The target is obscurin-like protein 1 from a percomorph fish, possibly a single domain of it. Its binding site consists mainly of loops, with neighboring strand residues, and the binder is an antibody Fv.

Target sequence: MGDNKPGGIIAAAKNRLQVVRGLEDVEVPECESCTFEVTLNLAYIEGVWTRDGMQLKSKPNCRISMHGKKHSLILNRVALGDAGQFSFQANGIQTAGRLSVRGKVTQ

Starting design: VH: DVQLQESGPSLVKPSQTLSLTCSVTGDSFSSEDWSWIRKFPGNRLEYMGYVYSDGDTDYNPSLKSRISITRDTSKNQYYLDLNSVTTEDTATYYCANMAKYYWGQGTLVTVSA VL: DIVLTQSPATLSVTPGNSVSLSCRASQSVSNLLHWYQQKSHESPRLLIKYASTLLSGIPSRFSGSGSGTDFTLSINSVETEDFGMYFCQQLGTEPLTFGGGTKLEIK

Structure prediction before any mutation:
């Protein structure tokens, strides 16, 4: 059973699914882009992205992709409502990271 | 619909470089990663590797430094170069997208003097 | 490399009867195993991903089971369009490997 904690902890065993680079907590200004990237030790392993436990689907403002061992979620214009606990789950492993959105402050 | 079509020589001499082209139609070429797989006589399949749209590659260690997979986005094509071939490289070569499960028809390449 | 052993090498069946095709891995691949069909003069087609998940558009007479090292593809009530080659493919250990195939032919 392969699992990794937030913070990019890498497990070396190549015989089972593991997270090589996981999600990290990030703070992004409102209206800027945010990229979450997960790297697994095995290629073409489908996974599910969630925010606060609710599955995310690929759409123009939230692009989800898988290329070989890498999985990406890109928010092109981050809104305050996008904040939350993001996770990626695949075949018994998961990694998570919190998105905090810094609002535009006029003072 | 996405379609993949292999092309290249059907006969290559030992010690030469085997070079194949995969032509992709249907769309989405620039945003995908593309693979080569070969089937030897006797139905043994071997995954060879892939190239991603940013040029990143991942190769089967059994092919080590002999293999190169490259792409030309302006032509919607990607390529296989396999150096220093021997008769053991005789196989049917397939282009494929292993993430979306598209496969070409395959092209037989014979390595013979 | 993980060796996938498919048996039998050839399976002769009268349409209407049911069959099971075996794929045995040399070491555990969890449920990270796909089943492909390749008919004469056609491209390979994925039938089942991750041992048991039937792809959209594949007839429900196809099913998959197993985990670890022993996997089965079942075809209930074989139809004439089902004849051809069947391959298993694992993605639980690098490099990806394929089985030697089972030829399903008319009896």
């Amino acid at each position: 059973m392969g699992d990794n904690k937030p913070g990019g902890i890498i497990a070396a065993a190549k015989n089972r699914l593991q997270v090589v680079r996981g999600l990290e907590d990030v703070e992004v200004p409102e209206c800027e882009s945010c990229t979450f990237e997960v790297t697994l030790n095995l290629a073409y392993i489908e996974g599910v992205w969630t925010r606060d436990g609710m599955q995310l689907k690929s759409k123009p403002n939230c692009r989800i992709s898988m290329h070989g061992k890498k999985h990406s979620l890109i928010l092109n214009r981050v809104a305050l409502g996008d904040a939350g606990q993001f996770s990626f789950q695949a075949n018994g492993i998961q990694t998570a990271g919190r998105l905090s959105v810094r609002g535009k402050v006029t003072q | 619909d996405v379609q993949l079509q292999e092309s290249g020589p059907s006969l290559v001499k030992p010690s030469q470089t085997l070079s194949l082209t995969c032509s992709v139609t249907g769309d989405s070429f620039s945003s995908e990663d593309w693979s080569w797989i070969r089937k030897f006589p006797g139905n043994r399949l071997e995954y060879m590797g892939y190239v991603y749209s940013d040029g990143d590659t991942d190769y089967n260690p059994s092919l080590k430094s002999r293999i190169s997979i490259t792409r030309d986005t302006s032509k919607n094509q990607y390529y296989l170069d396999l150096n220093s071939v021997t008769t053991e490289d005789t196989a049917t070569y397939y282009c494929a997208n292993m993430a979306k499960y598209y496969w070409g028809q395959g092209t037989l390449v014979t390595v013979s003097a | 490399d993980i060796v996938l052993t498919q048996s039998p090498a050839t399976l002769s069946v009268t349409p209407g009867n049911s069959v099971s095709l075996s794929c045995r891995a040399s070491q555990s691949v969890s449920n990270l195993l796909h089943w492909y069909q390749q008919k004469s003069h056609e491209s390979p087609r994925l039938l089942i991903k991750y041992a048991s998940t039937l792809l959209s558009g594949i007839p429900s007479r196809f099913s998959g089971s197993g985990s670890g090292t022993d996997f089965t593809l079942s075809i209930n009530s074989v139809e004439t369009e089902d004849f051809g080659m069947y391959f298993c493919q694992q993605l639980g250990t690098e490099p990806l490997t394929f089985g030697g195939g089972t030829k399903l032919e008319i009896k």

Numbering is sequential along each chain. All structures and changes in binding are computed, not measured.

At the start, target Y44 meets heavy-chain D33, M98 and A99 and light-chain L96. Nearby, target I45 offers hydrophobic surface, while target E46 and K69 form salt bridges with the binder. Each trial alters the best design so far, called the baseline, and only improvements carry forward.

## Trial 1: Light-chain N31R + L91M

Light-chain N31 grazes target N91, and light-chain L91 rests against target I45. The predicted verdict is an impaired binder. R31 remains marginal, while M91 reaches target Y44 as well as I45. The contacts do not explain the loss.

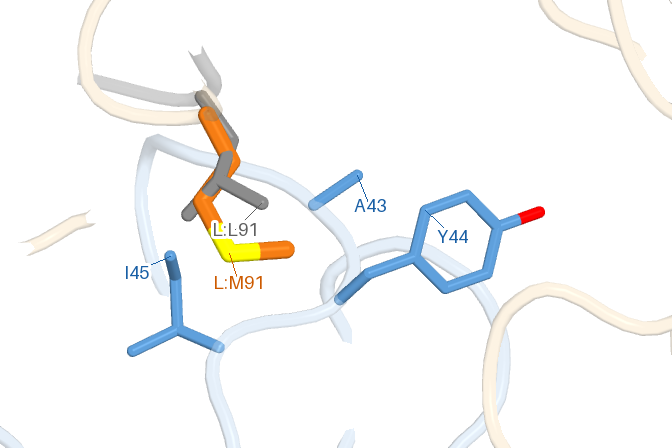
Light-chain L91M is shown beside target A43, Y44 and I45, with the old side chain gray, the new one orange and target residues blue. Only one of the repeated predictions is pictured each time, with dashes for its possible hydrogen bonds; only those that persist from model to model count as bonds in the text.

## Trial 2: Heavy-chain M98L + light-chain L91M

Heavy-chain M98 lies against target Y44, and light-chain L91 against target I45. With these substitutions in place, predicted binding is weaker than for the baseline. The complex cannot be modelled reliably. L91M has now appeared in two losses, which casts suspicion on it without isolating it.

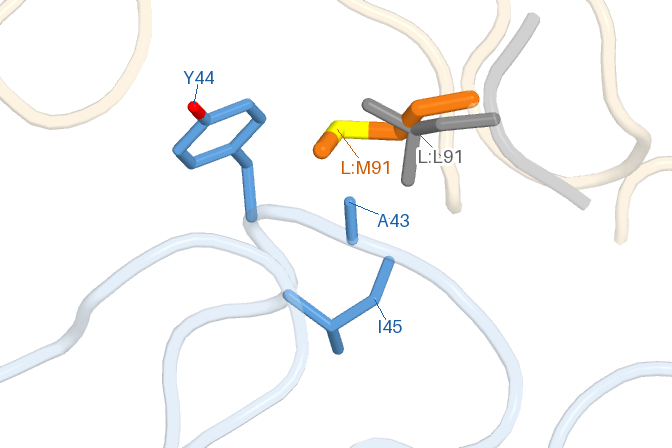
Light-chain L91M is shown with target A43, Y44 and I45.

## Trial 3: Heavy-chain Y50F + light-chain L32N

Heavy-chain Y50 contacts target G68, while light-chain L32 meets target I45 and N91. The takeaway is that predicted binding deteriorates sharply. The new geometry is uncertain. A polar amide may suit I45 poorly, and the lost tyrosine hydroxyl may also matter.

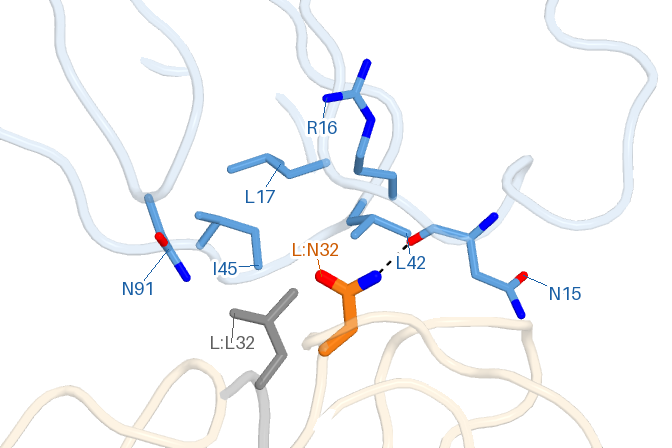
Light-chain L32N is shown near target L17, L42, I45 and N91.

## Trial 4: Heavy-chain E32D + light-chain L32F

Heavy-chain E32 brushes target H67, and light-chain L32 contacts target I45 and N91. The pair is estimated to diminish binding. No dependable structure emerges, so the effects of the shorter acid and the larger ring remain unresolved.

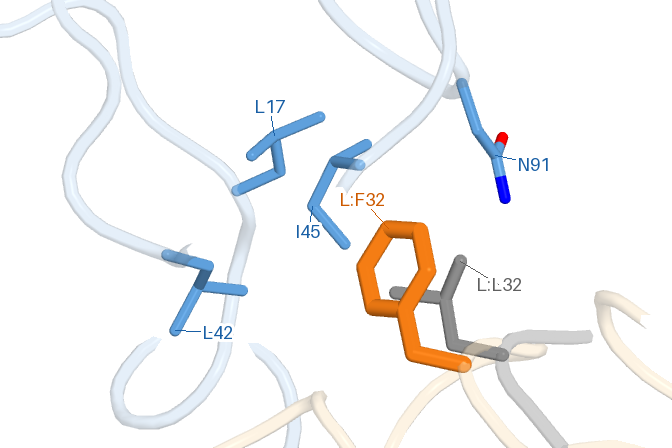
Light-chain L32F is shown with target L17, L42, I45 and N91.

## Trial 5: Heavy-chain A99V + light-chain L32F

Heavy-chain A99 touches target Y44, and light-chain L32 again starts against target I45 and N91. Following these substitutions, the design is expected to bind more tightly, and it becomes the baseline.

V99 keeps Y44 and adds target M66, while F32 extends to target L17 and L42. Both larger side chains plausibly cover more nonpolar surface. Since L32F also appeared in a losing pair, its partner evidently matters.

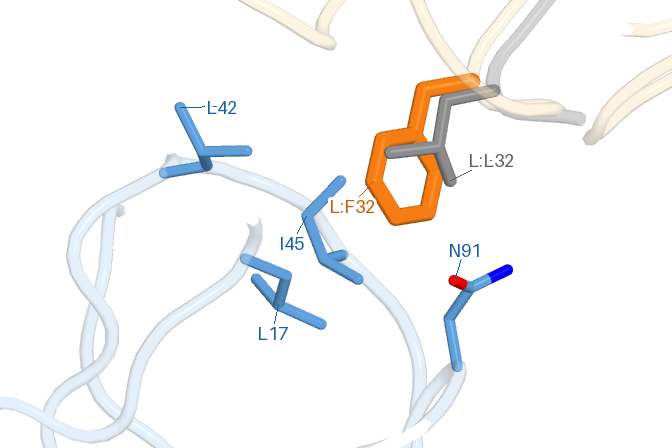
Light-chain L32F is shown among target L17, L42, I45 and N91.

## Trial 6: Light-chain N31V + T93S

Light-chain N31 now hydrogen-bonds to target N91, and light-chain T93 skims target N15 and L42. Relative to the baseline, the pair raises predicted affinity, and both substitutions carry forward.

V31 only grazes N91, S93 only grazes L42, and light-chain L91 leaves target I45. These reduced contacts do not account for the gain, but they suggest that the N31 hydrogen bond is dispensable.

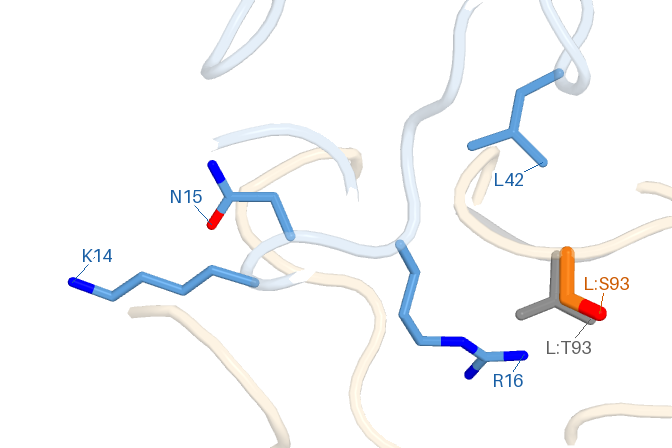
Light-chain T93S is shown with target K14, N15, R16 and L42.

## Trial 7: Heavy-chain Y50F + light-chain Q27Y

Heavy-chain Y50 rests on target G68, while light-chain Q27 has no lasting contact. The computed verdict is a severely impaired binder.

F50 contacts target Y44 instead, and Y27 brushes target K5 and N15. New hydrogen bonds reach target H67, but heavy-chain Y52 leaves it, and heavy-chain M98 and light-chain L96 lose Y44. Both pairs containing Y50F fare very badly, suggesting that the hydroxyl helps organize this region.

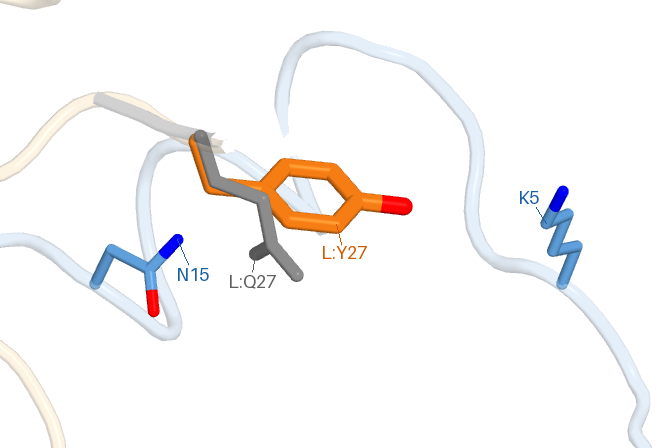
Light-chain Q27Y is shown near target K5 and N15, with the old binder laid onto the new pose.

## Trial 8: Heavy-chain V99I + light-chain K49N

Heavy-chain V99 contacts target Y44 and M66, and light-chain K49, a framework residue, forms a salt bridge with target E46. With the pair in place, modelled binding is far weaker. The binder's placement is uncertain. Neutral asparagine cannot preserve the salt bridge, a likely cost, and isoleucine may crowd its neighbors.

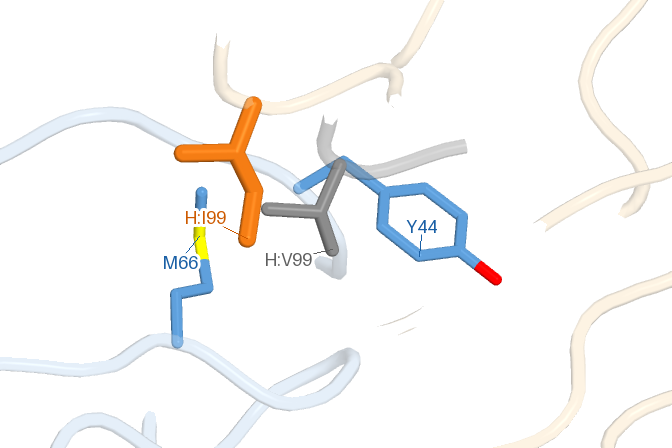
Heavy-chain V99I is shown with target Y44 and M66.

## Trial 9: Light-chain S30G + F32Y

Light-chain S30 lightly touches target N91, while light-chain F32 covers target L17, L42, I45 and N91. Here predicted binding deteriorates.

G30 makes no lasting contact, and Y32 gains a hydrogen bond to N91 but loses L17. Light-chain L91 also loses a contact with target Y44. The hydroxyl may suit this largely nonpolar patch poorly, or glycine may loosen the loop.

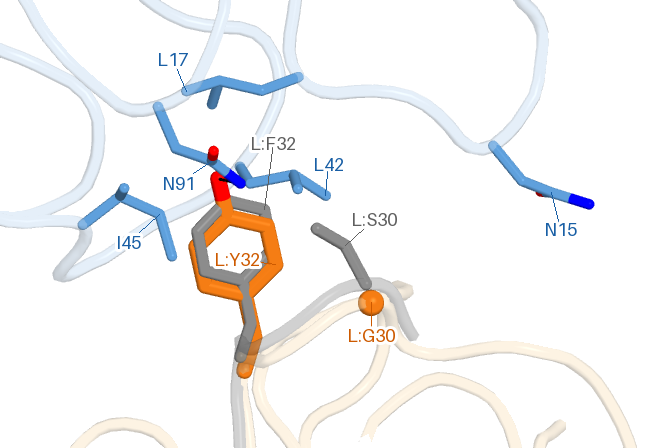
Light-chain F32Y and S30G are shown with target N15, L17, L42, I45 and N91.

## Trial 10: Heavy-chain Y52N + light-chain L96V

Heavy-chain Y52 leans on target H67, and light-chain L96 on target Y44. The pair is estimated to leave binding about the same, so the baseline stands.

N52 retains H67, which gains a hydrogen bond from heavy-chain S53, while the shorter V96 loses Y44. Gains and losses may cancel, and heavy-chain position 52 apparently does not require a ring.

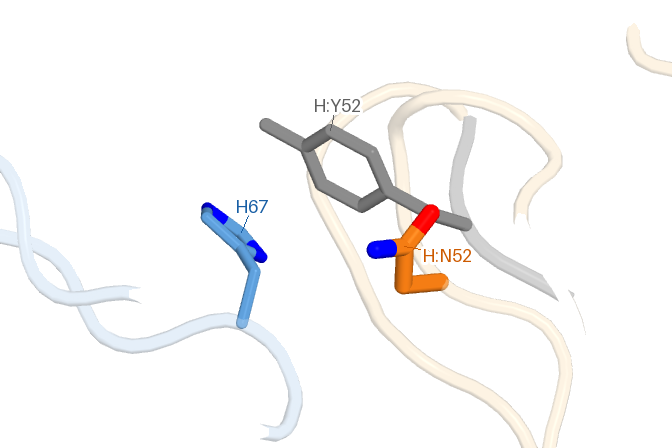
Heavy-chain Y52N is shown beside target H67.

## Trial 11: Heavy-chain S31T + light-chain S30G

Heavy-chain S31 has no regular partner, and light-chain S30 brushes target N91. Following these substitutions, the design is expected to bind less tightly. T31 just reaches target R63, and G30 loses contact. This second loss involving S30G hints that serine supports the loop or its approach to N91.

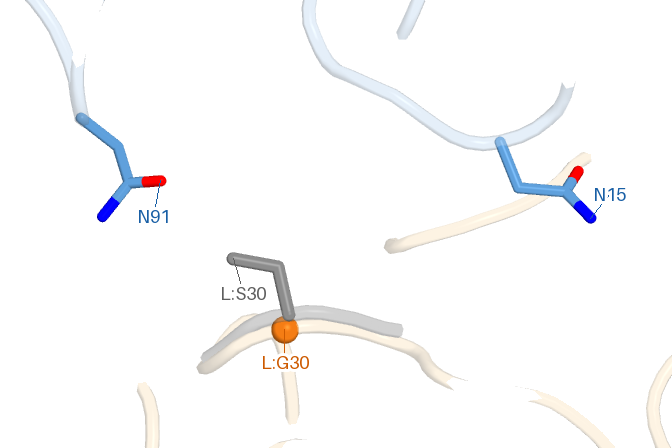
Light-chain S30G is shown with target N15 and N91.

## Trial 12: Heavy-chain S35G + light-chain S28D

Heavy-chain S35 lies at the edge of target Y44, while light-chain S28 has no consistent contact. Against the baseline, the pair greatly lowers predicted affinity.

D28 gains a backbone hydrogen bond with target N15, but G35 and light-chain L96 lose Y44, and heavy-chain Y50 loses target G68. Disturbing the surroundings of Y44 probably outweighs the new bonds, which also include links to target H67.

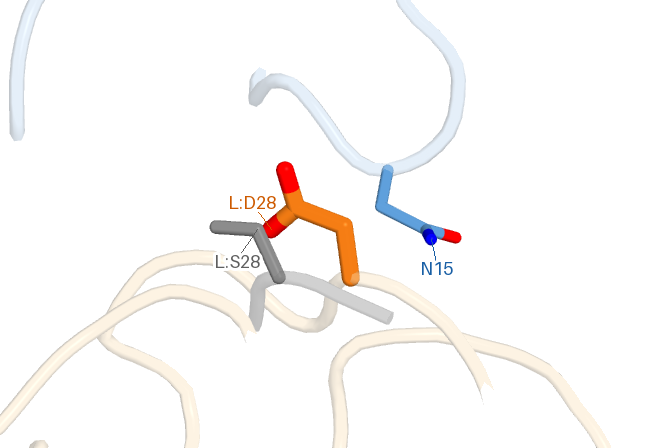
Light-chain S28D is shown beside target N15.

## Trial 13: Light-chain S28Q + L91Y

Light-chain S28 lacks a stable partner, and light-chain L91 sits against target Y44 in this baseline. The predicted verdict is a greatly impaired binder. No trustworthy arrangement is found. Tyrosine may be too bulky beside Y44, although both pairs altering S28 also fare very badly.

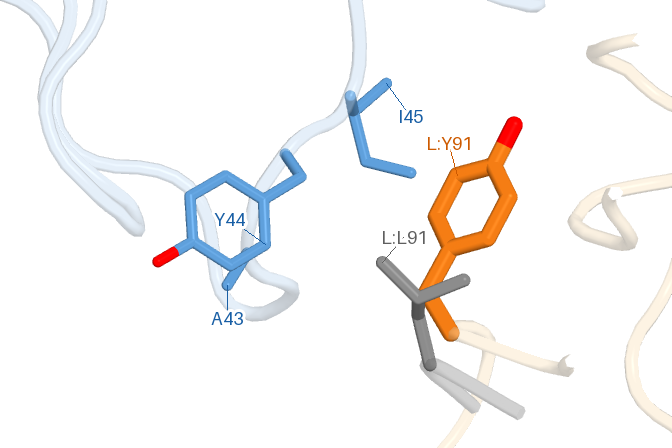
Light-chain L91Y is shown with target A43, Y44 and I45.

## Trial 14: Light-chain S93N + L96F

Light-chain S93 skims target L42, and light-chain L96 contacts target Y44. With both substitutions in place, computed binding is weaker.

N93 holds no contact. F96 keeps Y44, but light-chain L91 loses it, and target G68 passes from heavy-chain Y50 to Y52. The larger ring may displace its neighbors.

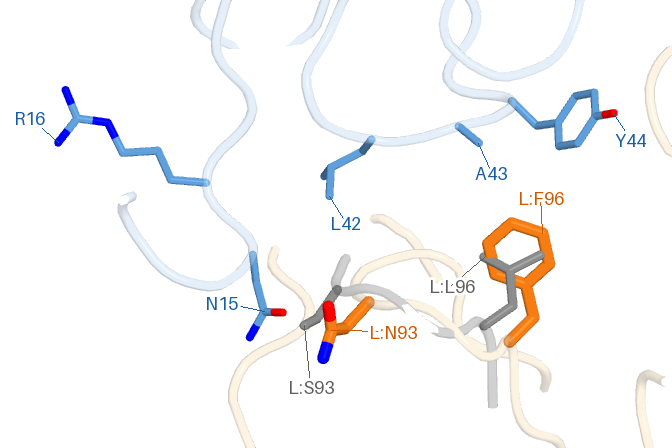
Light-chain L96F and S93N are shown near target N15, L42, A43 and Y44.

## Trial 15: Light-chain S30A + F32L

Light-chain S30 grazes target N91, and light-chain F32 spans target L17, L42, I45 and N91. The upshot is that predicted binding deteriorates.

A30 loses contact, and leucine gives up L17 and L42. This supports a role for phenylalanine's reach, although every pair replacing S30 also loses.

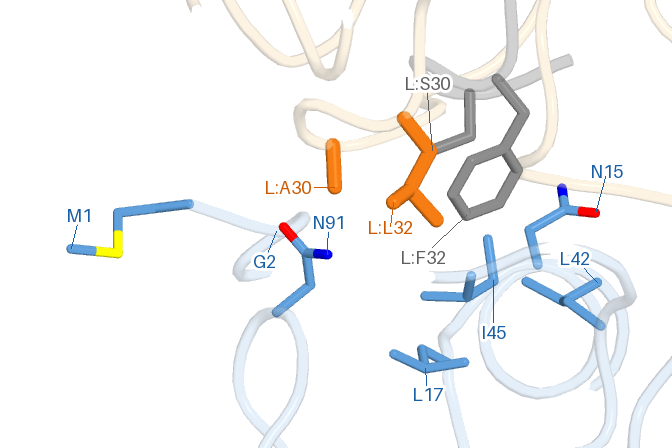
Light-chain F32L and S30A are shown near target L17, L42, I45 and N91.

## Trial 16: Heavy-chain Y52I + D58Y

Heavy-chain Y52 contacts target H67. Heavy-chain D58, initially paired with target K69, has no persistent contact in this baseline. The pair is estimated to boost binding and is kept.

I52 retains H67, while Y58 makes no lasting contact. Elsewhere, heavy-chain E32 and S35 gain hydrogen bonds to target H67 and Y44, respectively, and heavy-chain D54 gains a salt bridge with target K70. The benefit may therefore be indirect, with the heavy chain settling into a better fit.

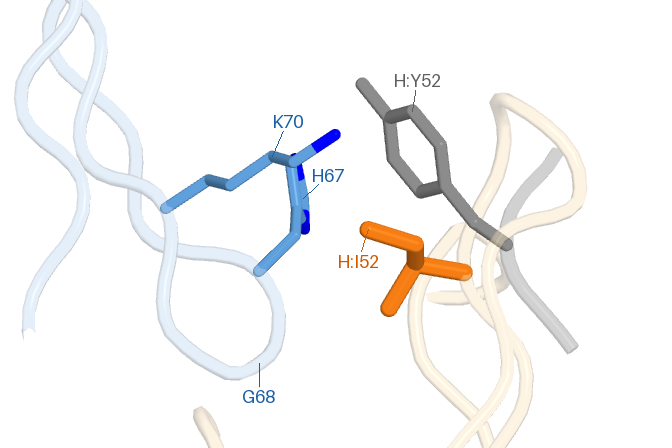
Heavy-chain Y52I is shown with target H67, G68 and K70.

## The resulting design

The best design comes from trial 16 and is predicted to bind far better than the start. It carries heavy-chain Y52I + D58Y + A99V and light-chain N31V + L32F + T93S.

Final design: VH: DVQLQESGPSLVKPSQTLSLTCSVTGDSFSSEDWSWIRKFPGNRLEYMGYVISDGDTYYNPSLKSRISITRDTSKNQYYLDLNSVTTEDTATYYCANMVKYYWGQGTLVTVSA VL: DIVLTQSPATLSVTPGNSVSLSCRASQSVSVFLHWYQQKSHESPRLLIKYASTLLSGIPSRFSGSGSGTDFTLSINSVETEDFGMYFCQQLGSEPLTFGGGTKLEIK

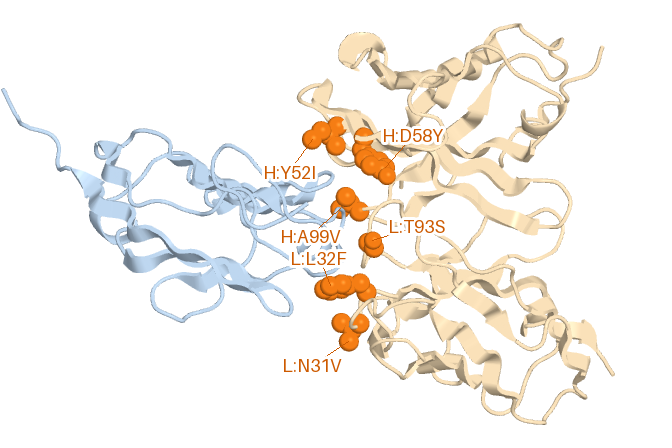
The final complex is shown with the target pale blue, the binder pale orange and side chains that differ from the start as orange spheres.

## What the target wants

The predictions favor a close fit around target Y44, with nonpolar heavy-chain M98 and V99, aromatic heavy-chain Y50, and hydrogen bonds from heavy-chain D33 and S35. They also favor phenylalanine at light-chain position 32, against target L17, I45 and N91. Target H67 accepts a nonaromatic neighbor such as heavy-chain I52.

Complementary charges surround this center. Light-chain K49 pairs with target E46, light-chain E94 with target K69, and heavy-chain D54 and D56 with target K70. Light-chain Y50 hydrogen-bonds to the target backbone, light-chain S30 to target N91, and light-chain Q27 and S93 to target N15.

The predictions disfavor removing the hydroxyls of heavy-chain S35 and Y50 or light-chain S30, neutralizing light-chain K49, replacing light-chain F32, and placing aromatic rings at light-chain positions 91 or 96. Because every trial changes two residues, each single-position preference remains an inference.